Reading a Toxin Surface: Nanobody Substitutions at a Greasy, Acidic Site

This site sets two chemical demands at once. A binder must bury oily side chains against the target's V6, P8, L13, V14, L39 and F42, beside the aromatic rings of Y20, F21 and Y35. It must also cope with charge, because the acids D10, E18, E28, E36 and E46 ring the same surface, with R2 and R43 as basic exceptions. The target is a type II toxin-antitoxin system RelE/ParE family toxin from Acidobacteriota. The binder is a nanobody, a single antibody domain that makes contact mostly through three loops, CDR1 to CDR3.

Every structure and binding effect described here is computed; none has been measured.

Both chains are numbered sequentially from their first residue.

Target sequence: MRDHRVEPTDKALVDAGEAYFWINEQSEGIALRWYEGLLKAFRSLEKNPLRCPLAPESAFFEEEIRQLIYGKYRILFTVEGETVFVLRVRHGAQDYLKLEENDTTEE
Starting nanobody, the first working design: QVQLAESGGGLVQPGGSLRLSCSASGGTSRILFMGWYRQAPGKQRELVASIIGYRGTFTNYADSVKGRFTISRDNVEKRVYLEMNNLKPEDTAVYYCNAFDLDGEYWGQGTQVTVSS

1. In what direction, if any, would R30W + F100Y, in CDR1 and CDR3, move binding to the target?
Prediction: Downward; the working design stays. Binder R30 forms a salt bridge with target D10 and lies against L13, while F100 covers E36 and L39. Neither new side chain is placed reliably enough to read its contacts. Tryptophan carries no positive charge to offer D10, a likely part of the loss, though the two changes cannot be separated.

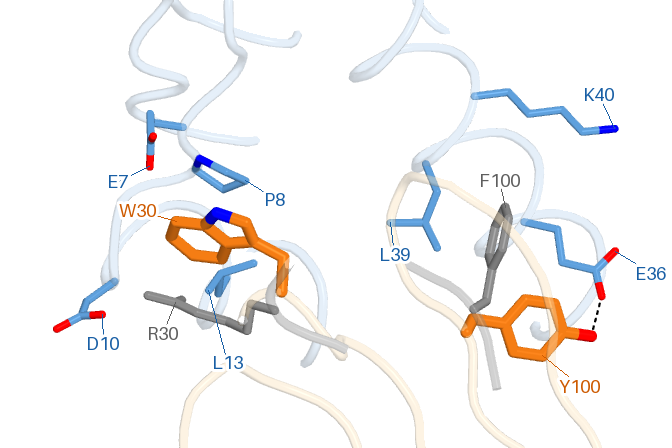
R30W + F100Y near target residues D10, L13, E36 and L39, with the old side chains gray, the new ones orange and the target's residues blue. Here and below, any dashes link polar atoms that lie close in one sampled model; the text counts only contacts that most of the models share.

2. Predict the direction in which Y54R + L102F, in CDR2 and CDR3, shifts affinity for the target.
Prediction: Downward; affinity likely drops, and the candidate is set aside. Binder Y54 touches target D10. L102 fills an oily patch of V6, P8, L39 and F42, and its backbone hydrogen-bonds to R43. The modelled positions of R54 and F102 are too uncertain to interpret. Phenylalanine is oily but larger than leucine, so fit may be the difficulty; the pairing leaves this open.

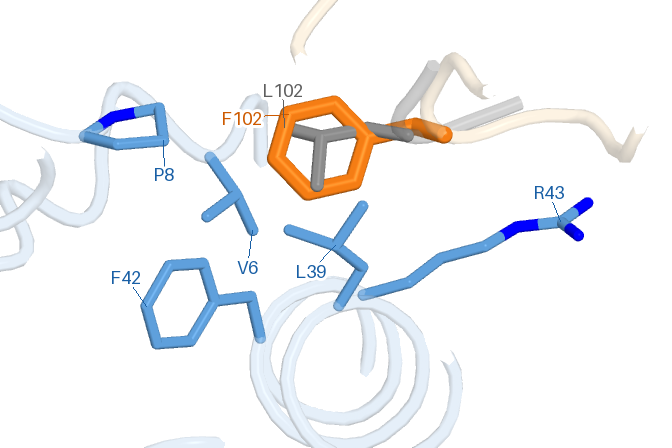
L102F beside target residues V6, P8, L39, F42 and R43.

3. Is Y54G + L102K likely to hurt the interaction with the target?
Prediction: Yes, it likely hurts it, so the working design is unchanged. Glycine removes the side chain that meets target D10, and lysine replaces the leucine sitting among V6, P8, L39 and F42. No dependable contacts can be assigned to either newcomer. A plausible reason is that a charged lysine is poorly suited to an oily patch, but the loss belongs to the pair.

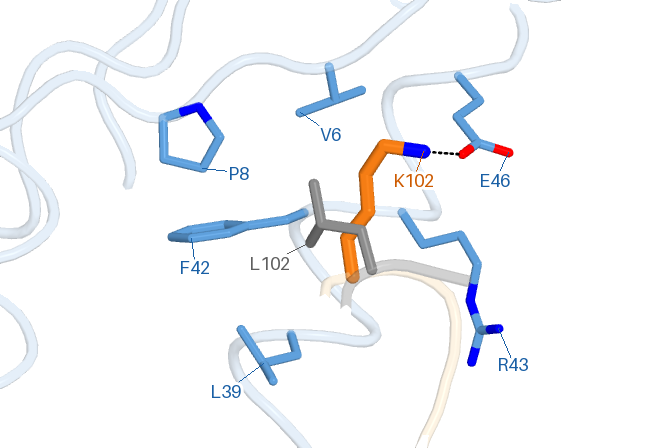
L102K beside target residues V6, P8, L39, F42, R43 and E46.

4. Does L102Y + E105Y, both in CDR3, reduce the binder's affinity for the target?
Prediction: Yes, affinity seems to decrease, and the candidate is not kept. L102 has its oily contacts to lose, whereas binder E105 sits near target E36, where two negative charges face each other. Tyrosine at 105 would remove that repulsion, yet the pair still falls behind. Perhaps the bulkier, more polar Y102 costs more than Y105 returns, although neither ring is confidently positioned.

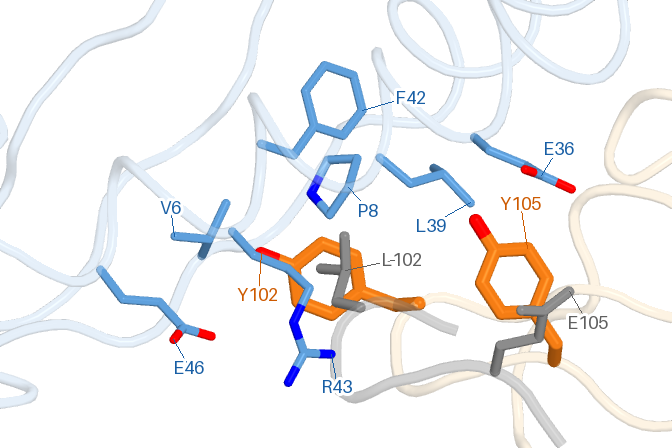
L102Y + E105Y near target residues V6, P8, E36, L39, F42, R43 and E46.

5. If F33I + E105R, in CDR1 and CDR3, were the only difference from the working design, would binding remain the same?
Prediction: Yes, it would remain about the same, and the working design is retained. Binder F33 lies on target L32; I33 instead meets Y35, E36 and L39. R105 turns the repulsion at E36 into a salt bridge, and F58 gains contact with Y20. Against this, the L32 backbone loses its hydrogen bond to Y35, and N60 loses one to N24. Gains and losses may simply offset each other.

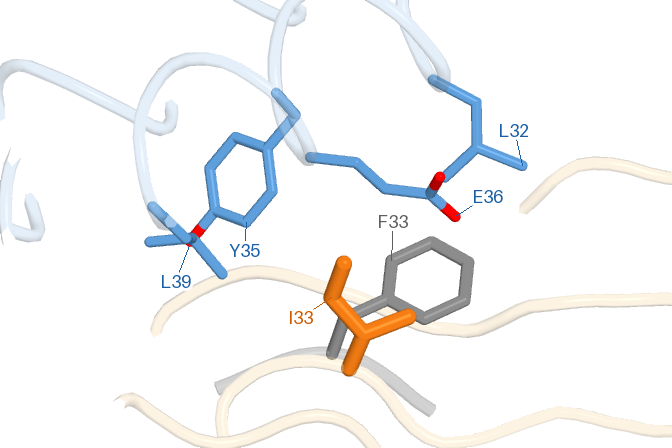
F33I near target residues L32, Y35, E36 and L39.

6. In what direction, if any, would F58I + G104Y, in CDR2 and CDR3, move binding to the target?
Prediction: Downward; the working design stands. Binder F58 rests on target G17 and E18, while G104 makes only slight contact with R43. Neither replacement has a trustworthy modelled position. Adding a large tyrosine where glycine had no side chain could crowd CDR3, but the contacts do not show whether this or the loss of the F58 ring matters more.

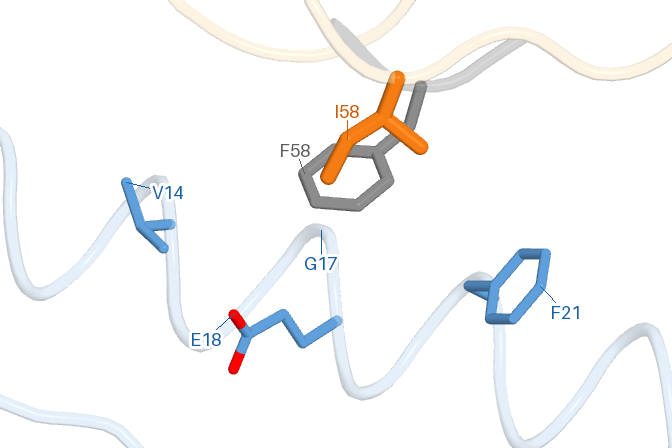
F58I near target residues V14, G17, E18 and F21.

7. Predict the direction in which F58D + F100L shifts affinity for the target.
Prediction: Neither direction; affinity likely unchanged, and nothing is carried forward. The candidate gives up two aromatic rings, one over target G17 and E18, the other over E36 and L39. Since D58 and L100 cannot be located with confidence, the contacts do not explain why the loss of both rings is tolerated.

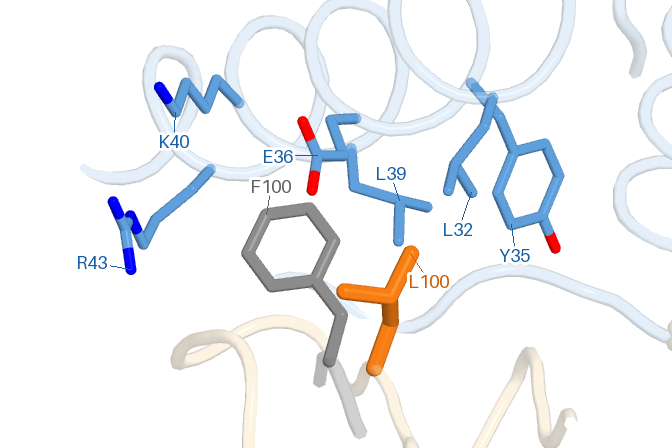
F100L near target residues L32, Y35, E36, L39, K40 and R43.

8. Is L32V, a single substitution in CDR1, likely to hurt the interaction with the target?
Prediction: Yes, it likely hurts it, and the working design remains. Binder L32 sits against target L13 and L39, and its backbone hydrogen-bonds to Y35. Valine is just as oily but smaller, so it may fill the space between those leucines less well. Its own contacts are too uncertain to confirm this.

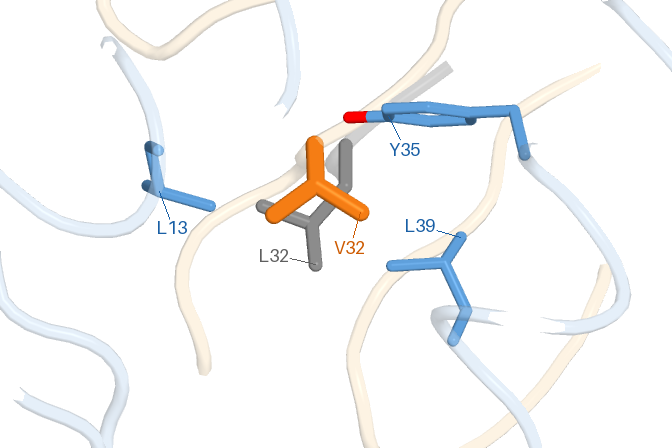
L32V near target residues L13, Y35 and L39.

9. Does F100L + L102K reduce the binder's affinity for the target?
Prediction: Yes, affinity seems to decrease, and the candidate is dropped. F100 covers target E36 and L39; L102 occupies the patch formed by V6, P8, L39 and F42. Neither new side chain settles into a reliable position. The likelier problem is again lysine's charge among oily neighbors, though this candidate does not test it alone.

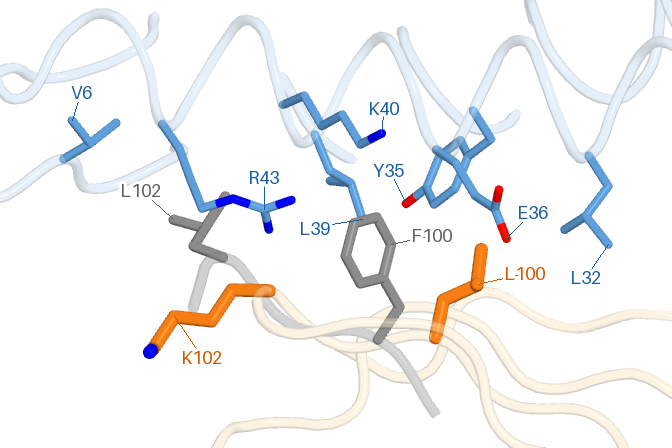
F100L + L102K near target residues V6, L32, Y35, E36, L39, K40 and R43.

10. If S50R + L102V, in CDR2 and CDR3, were the only difference from the working design, would binding remain the same?
Prediction: No, it would decrease; the working design holds. Binder S50 has only marginal contact with target Y20, so arginine brings much more bulk and a charge there. Valine keeps position 102 oily but is smaller than leucine, and may underfill the patch. The model fixes neither side chain well, and the two effects stay entangled.

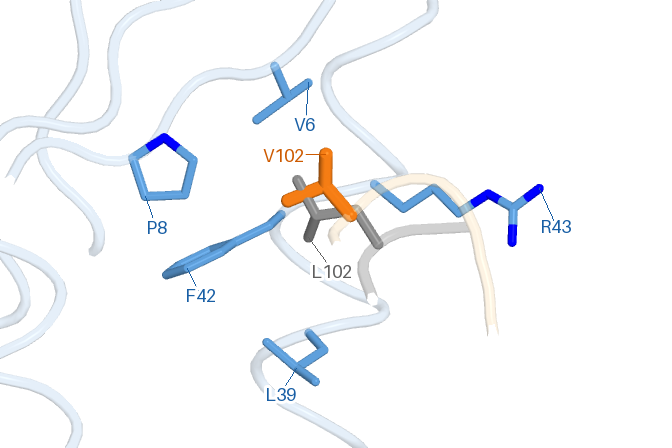
L102V beside target residues V6, P8, L39, F42 and R43.

11. In what direction, if any, would L102Y, now without a partner, move binding to the target?
Prediction: Downward; the working design keeps its leucine. This candidate isolates the substitution, so the expected loss belongs to tyrosine at 102. Leucine is compact and wholly oily against V6, P8, L39 and F42; tyrosine is larger and carries a polar hydroxyl, which probably suits that patch less. Its exact placement remains unclear.

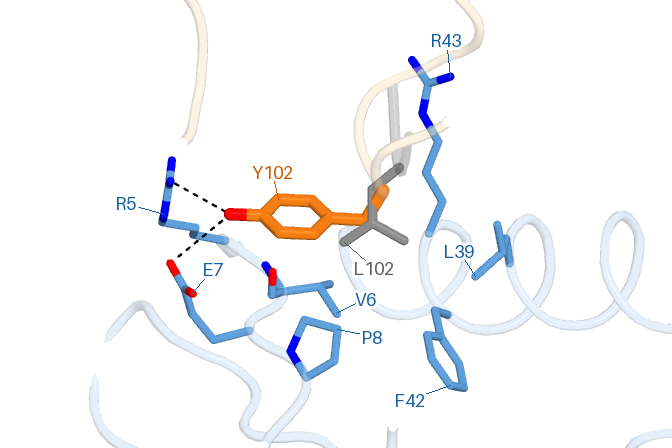
L102Y near target residues V6, P8, L39, F42 and R43.

12. Predict the direction in which Y54F + E105K, in CDR2 and CDR3, shifts affinity for the target.
Prediction: Upward; affinity likely rises, and both substitutions enter the working design. F54 keeps the contact with target D10 that Y54 had. K105 replaces the repulsion between E105 and target E36 with a salt bridge. That charge reversal is a reasonable source of the gain, but the pair does not prove it, and R105 made the same salt bridge earlier without a net benefit alongside F33I.

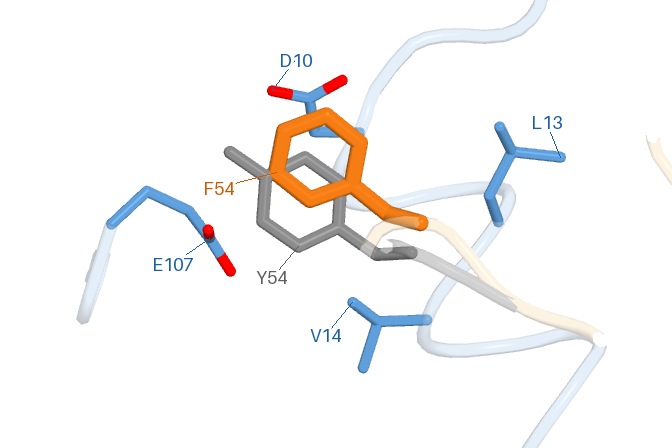
Y54F near target residues D10, L13, V14 and E107.

13. Is F58Y + F100L likely to hurt the interaction with the target?
Prediction: No, the interaction probably stays about the same, and the working design is not replaced. Y58 preserves the contacts of F58 with target G17, E18 and F21, as a ring of similar size might. L100 keeps only L39, where F100 also reached L32, Y35 and E36. The contacts do not reveal why that shrinkage carries no clear cost.

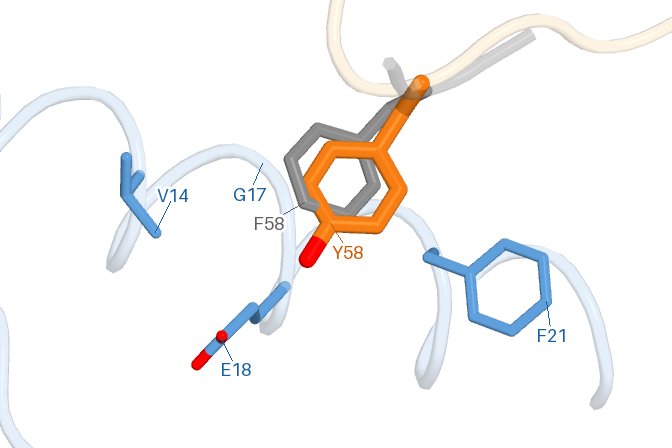
F58Y near target residues V14, G17, E18 and F21.

14. Does F58D, on its own in CDR2, reduce the binder's affinity for the target?
Prediction: No, affinity seems to increase, and by a large margin; D58 joins the working design. The side chain itself loses G17 and E18 and keeps only F21. Nearby, however, the G53 backbone gains a hydrogen bond to target Y35, and F54 now also covers L13 and V14. Perhaps the smaller aspartate lets the loop settle closer, but the contacts do not say why an acid suits this spot.

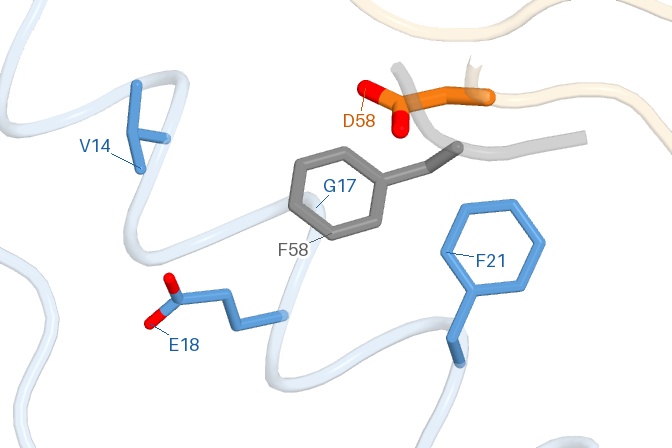
F58D near target residues V14, G17, E18 and F21.

15. If T59V + F100I, in CDR2 and CDR3, were the only difference from the working design, would binding remain the same?
Prediction: No, it would increase, again by a large margin, and both substitutions are carried forward. V59 has the same faint contact with target F21 as T59. I100 keeps E36 but gives up Y35 and L39. Elsewhere, F33 gains Y35 and R55 gains V14, while the L102 backbone loses its hydrogen bond to R43. These mixed changes do not fully explain the gain or assign it to either substitution.

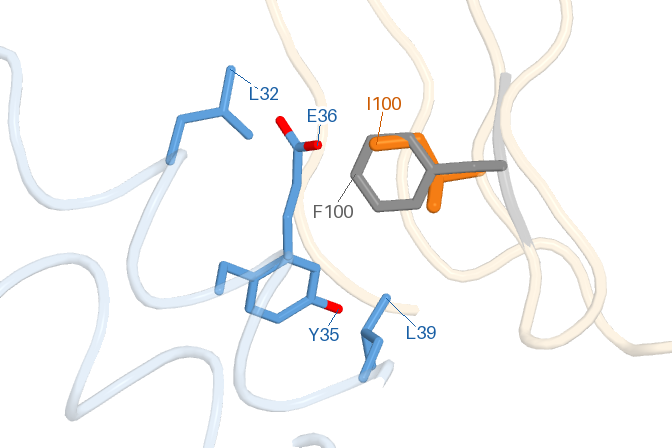
F100I near target residues L32, Y35, E36 and L39.

16. In what direction, if any, would F33L + R55K, in CDR1 and CDR2, move binding to the target?
Prediction: Sharply downward; the working design is untouched. Binder F33 lies on target L32 and Y35, and R55 lies on V14. Leucine is oily but lacks the aromatic ring that meets Y35, which may contribute. Lysine preserves the charge at 55, yet neither side chain is confidently placed, so blame cannot be divided.

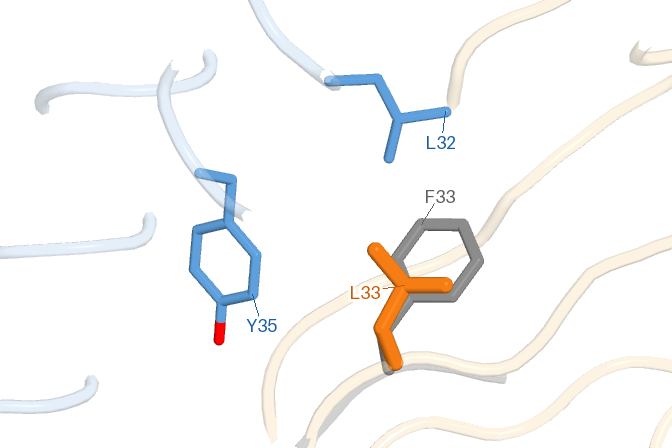
F33L near target residues L32 and Y35.

17. Predict the direction in which R30M + D103H, in CDR1 and CDR3, shifts affinity for the target.
Prediction: Downward; affinity likely drops far, and the candidate is rejected. M30 still touches target L13 but loses the salt bridge to D10. H103 loses the one to R2, though it gains contact with R43 and a hydrogen bond to E46, which D103 repelled. N60 also gains a hydrogen bond to N24. Losing two salt bridges together probably outweighs these gains.

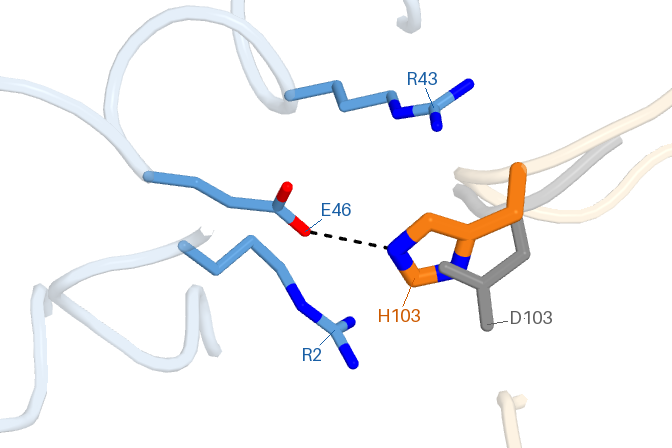
D103H near target residues R2, R43 and E46.

18. Is F54P, a single CDR2 substitution, likely to hurt the interaction with the target?
Prediction: Yes, it likely hurts it badly, so F54 stays. Surprisingly, P54 still meets target D10, L13 and V14. Around it, I52 trades Y35 for G17, and R55 loses V14. Proline is smaller and not aromatic, so it may cover the surface less fully, but the contacts only partly account for so large a drop.

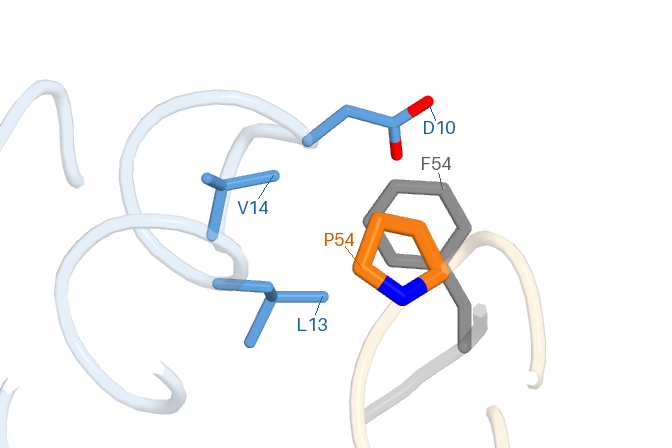
F54P near target residues D10, L13 and V14.

19. Does G53I, also alone in CDR2, reduce the binder's affinity for the target?
Prediction: Yes, affinity seems to decrease greatly, and G53 is kept. The G53 backbone hydrogen-bonds to target Y35; I53 finds no lasting contact. The L32 backbone also loses its hydrogen bond to Y35, F33 leaves Y35, and R55 leaves V14. Isoleucine's bulk, where glycine has no side chain, probably pushes the loop out of place.

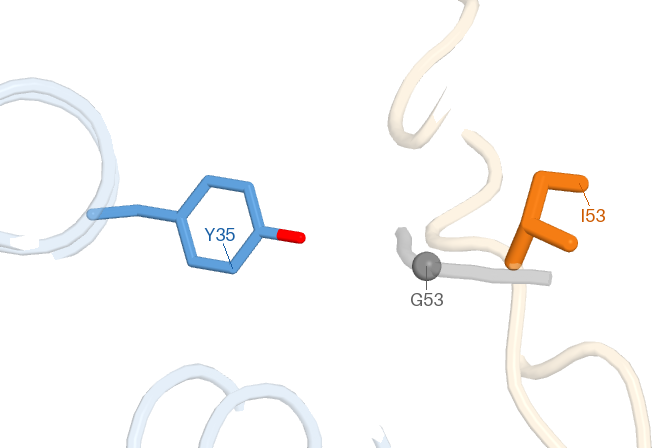
G53I near target residue Y35.

The best design overall is therefore the one reached with T59V + F100I. It differs from the starting nanobody by Y54F, F58D, T59V, F100I and E105K, and is predicted to bind far better.

Final nanobody: QVQLAESGGGLVQPGGSLRLSCSASGGTSRILFMGWYRQAPGKQRELVASIIGFRGTDVNYADSVKGRFTISRDNVEKRVYLEMNNLKPEDTAVYYCNAIDLDGKYWGQGTQVTVSS

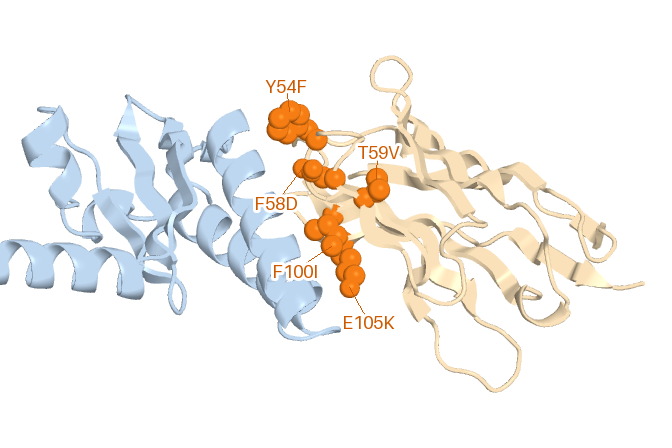
The whole final complex, with the target pale blue, the binder pale orange and the side chains that differ from the start shown as orange spheres.

What this target wants from a binder

The predictions favor a compact, oily core. Leucine at binder position 102, set among target V6, P8, L39 and F42, is the most consistent preference: tyrosine alone loses, and phenylalanine, lysine and valine lose in company. Leucine at 32, against L13 and L39, is expected to beat valine. In CDR2, phenylalanine at 54 is favored over proline, and glycine at 53 over isoleucine, since bulk there costs contacts around Y35.

Charge should answer charge. A basic residue at 105 can pair with target E36, though its benefit was seen only alongside Y54F. Arginine at 30 facing D10 and aspartate at 103 facing R2 look worth keeping, but each was only changed together with another residue.

Aspartate at 58 is strongly favored in the improved background, for reasons the contacts leave partly open. Isoleucine at 100 arrived with valine at 59, so their shares of the gain are unknown. Phenylalanine at 33 and arginine at 55 are best left alone, with the same doubt, because they were replaced together.

What to avoid, then, is charge or excess bulk in the patch around L102, side chains crowding G53, and acids placed against the target's own acids without a basic partner nearby.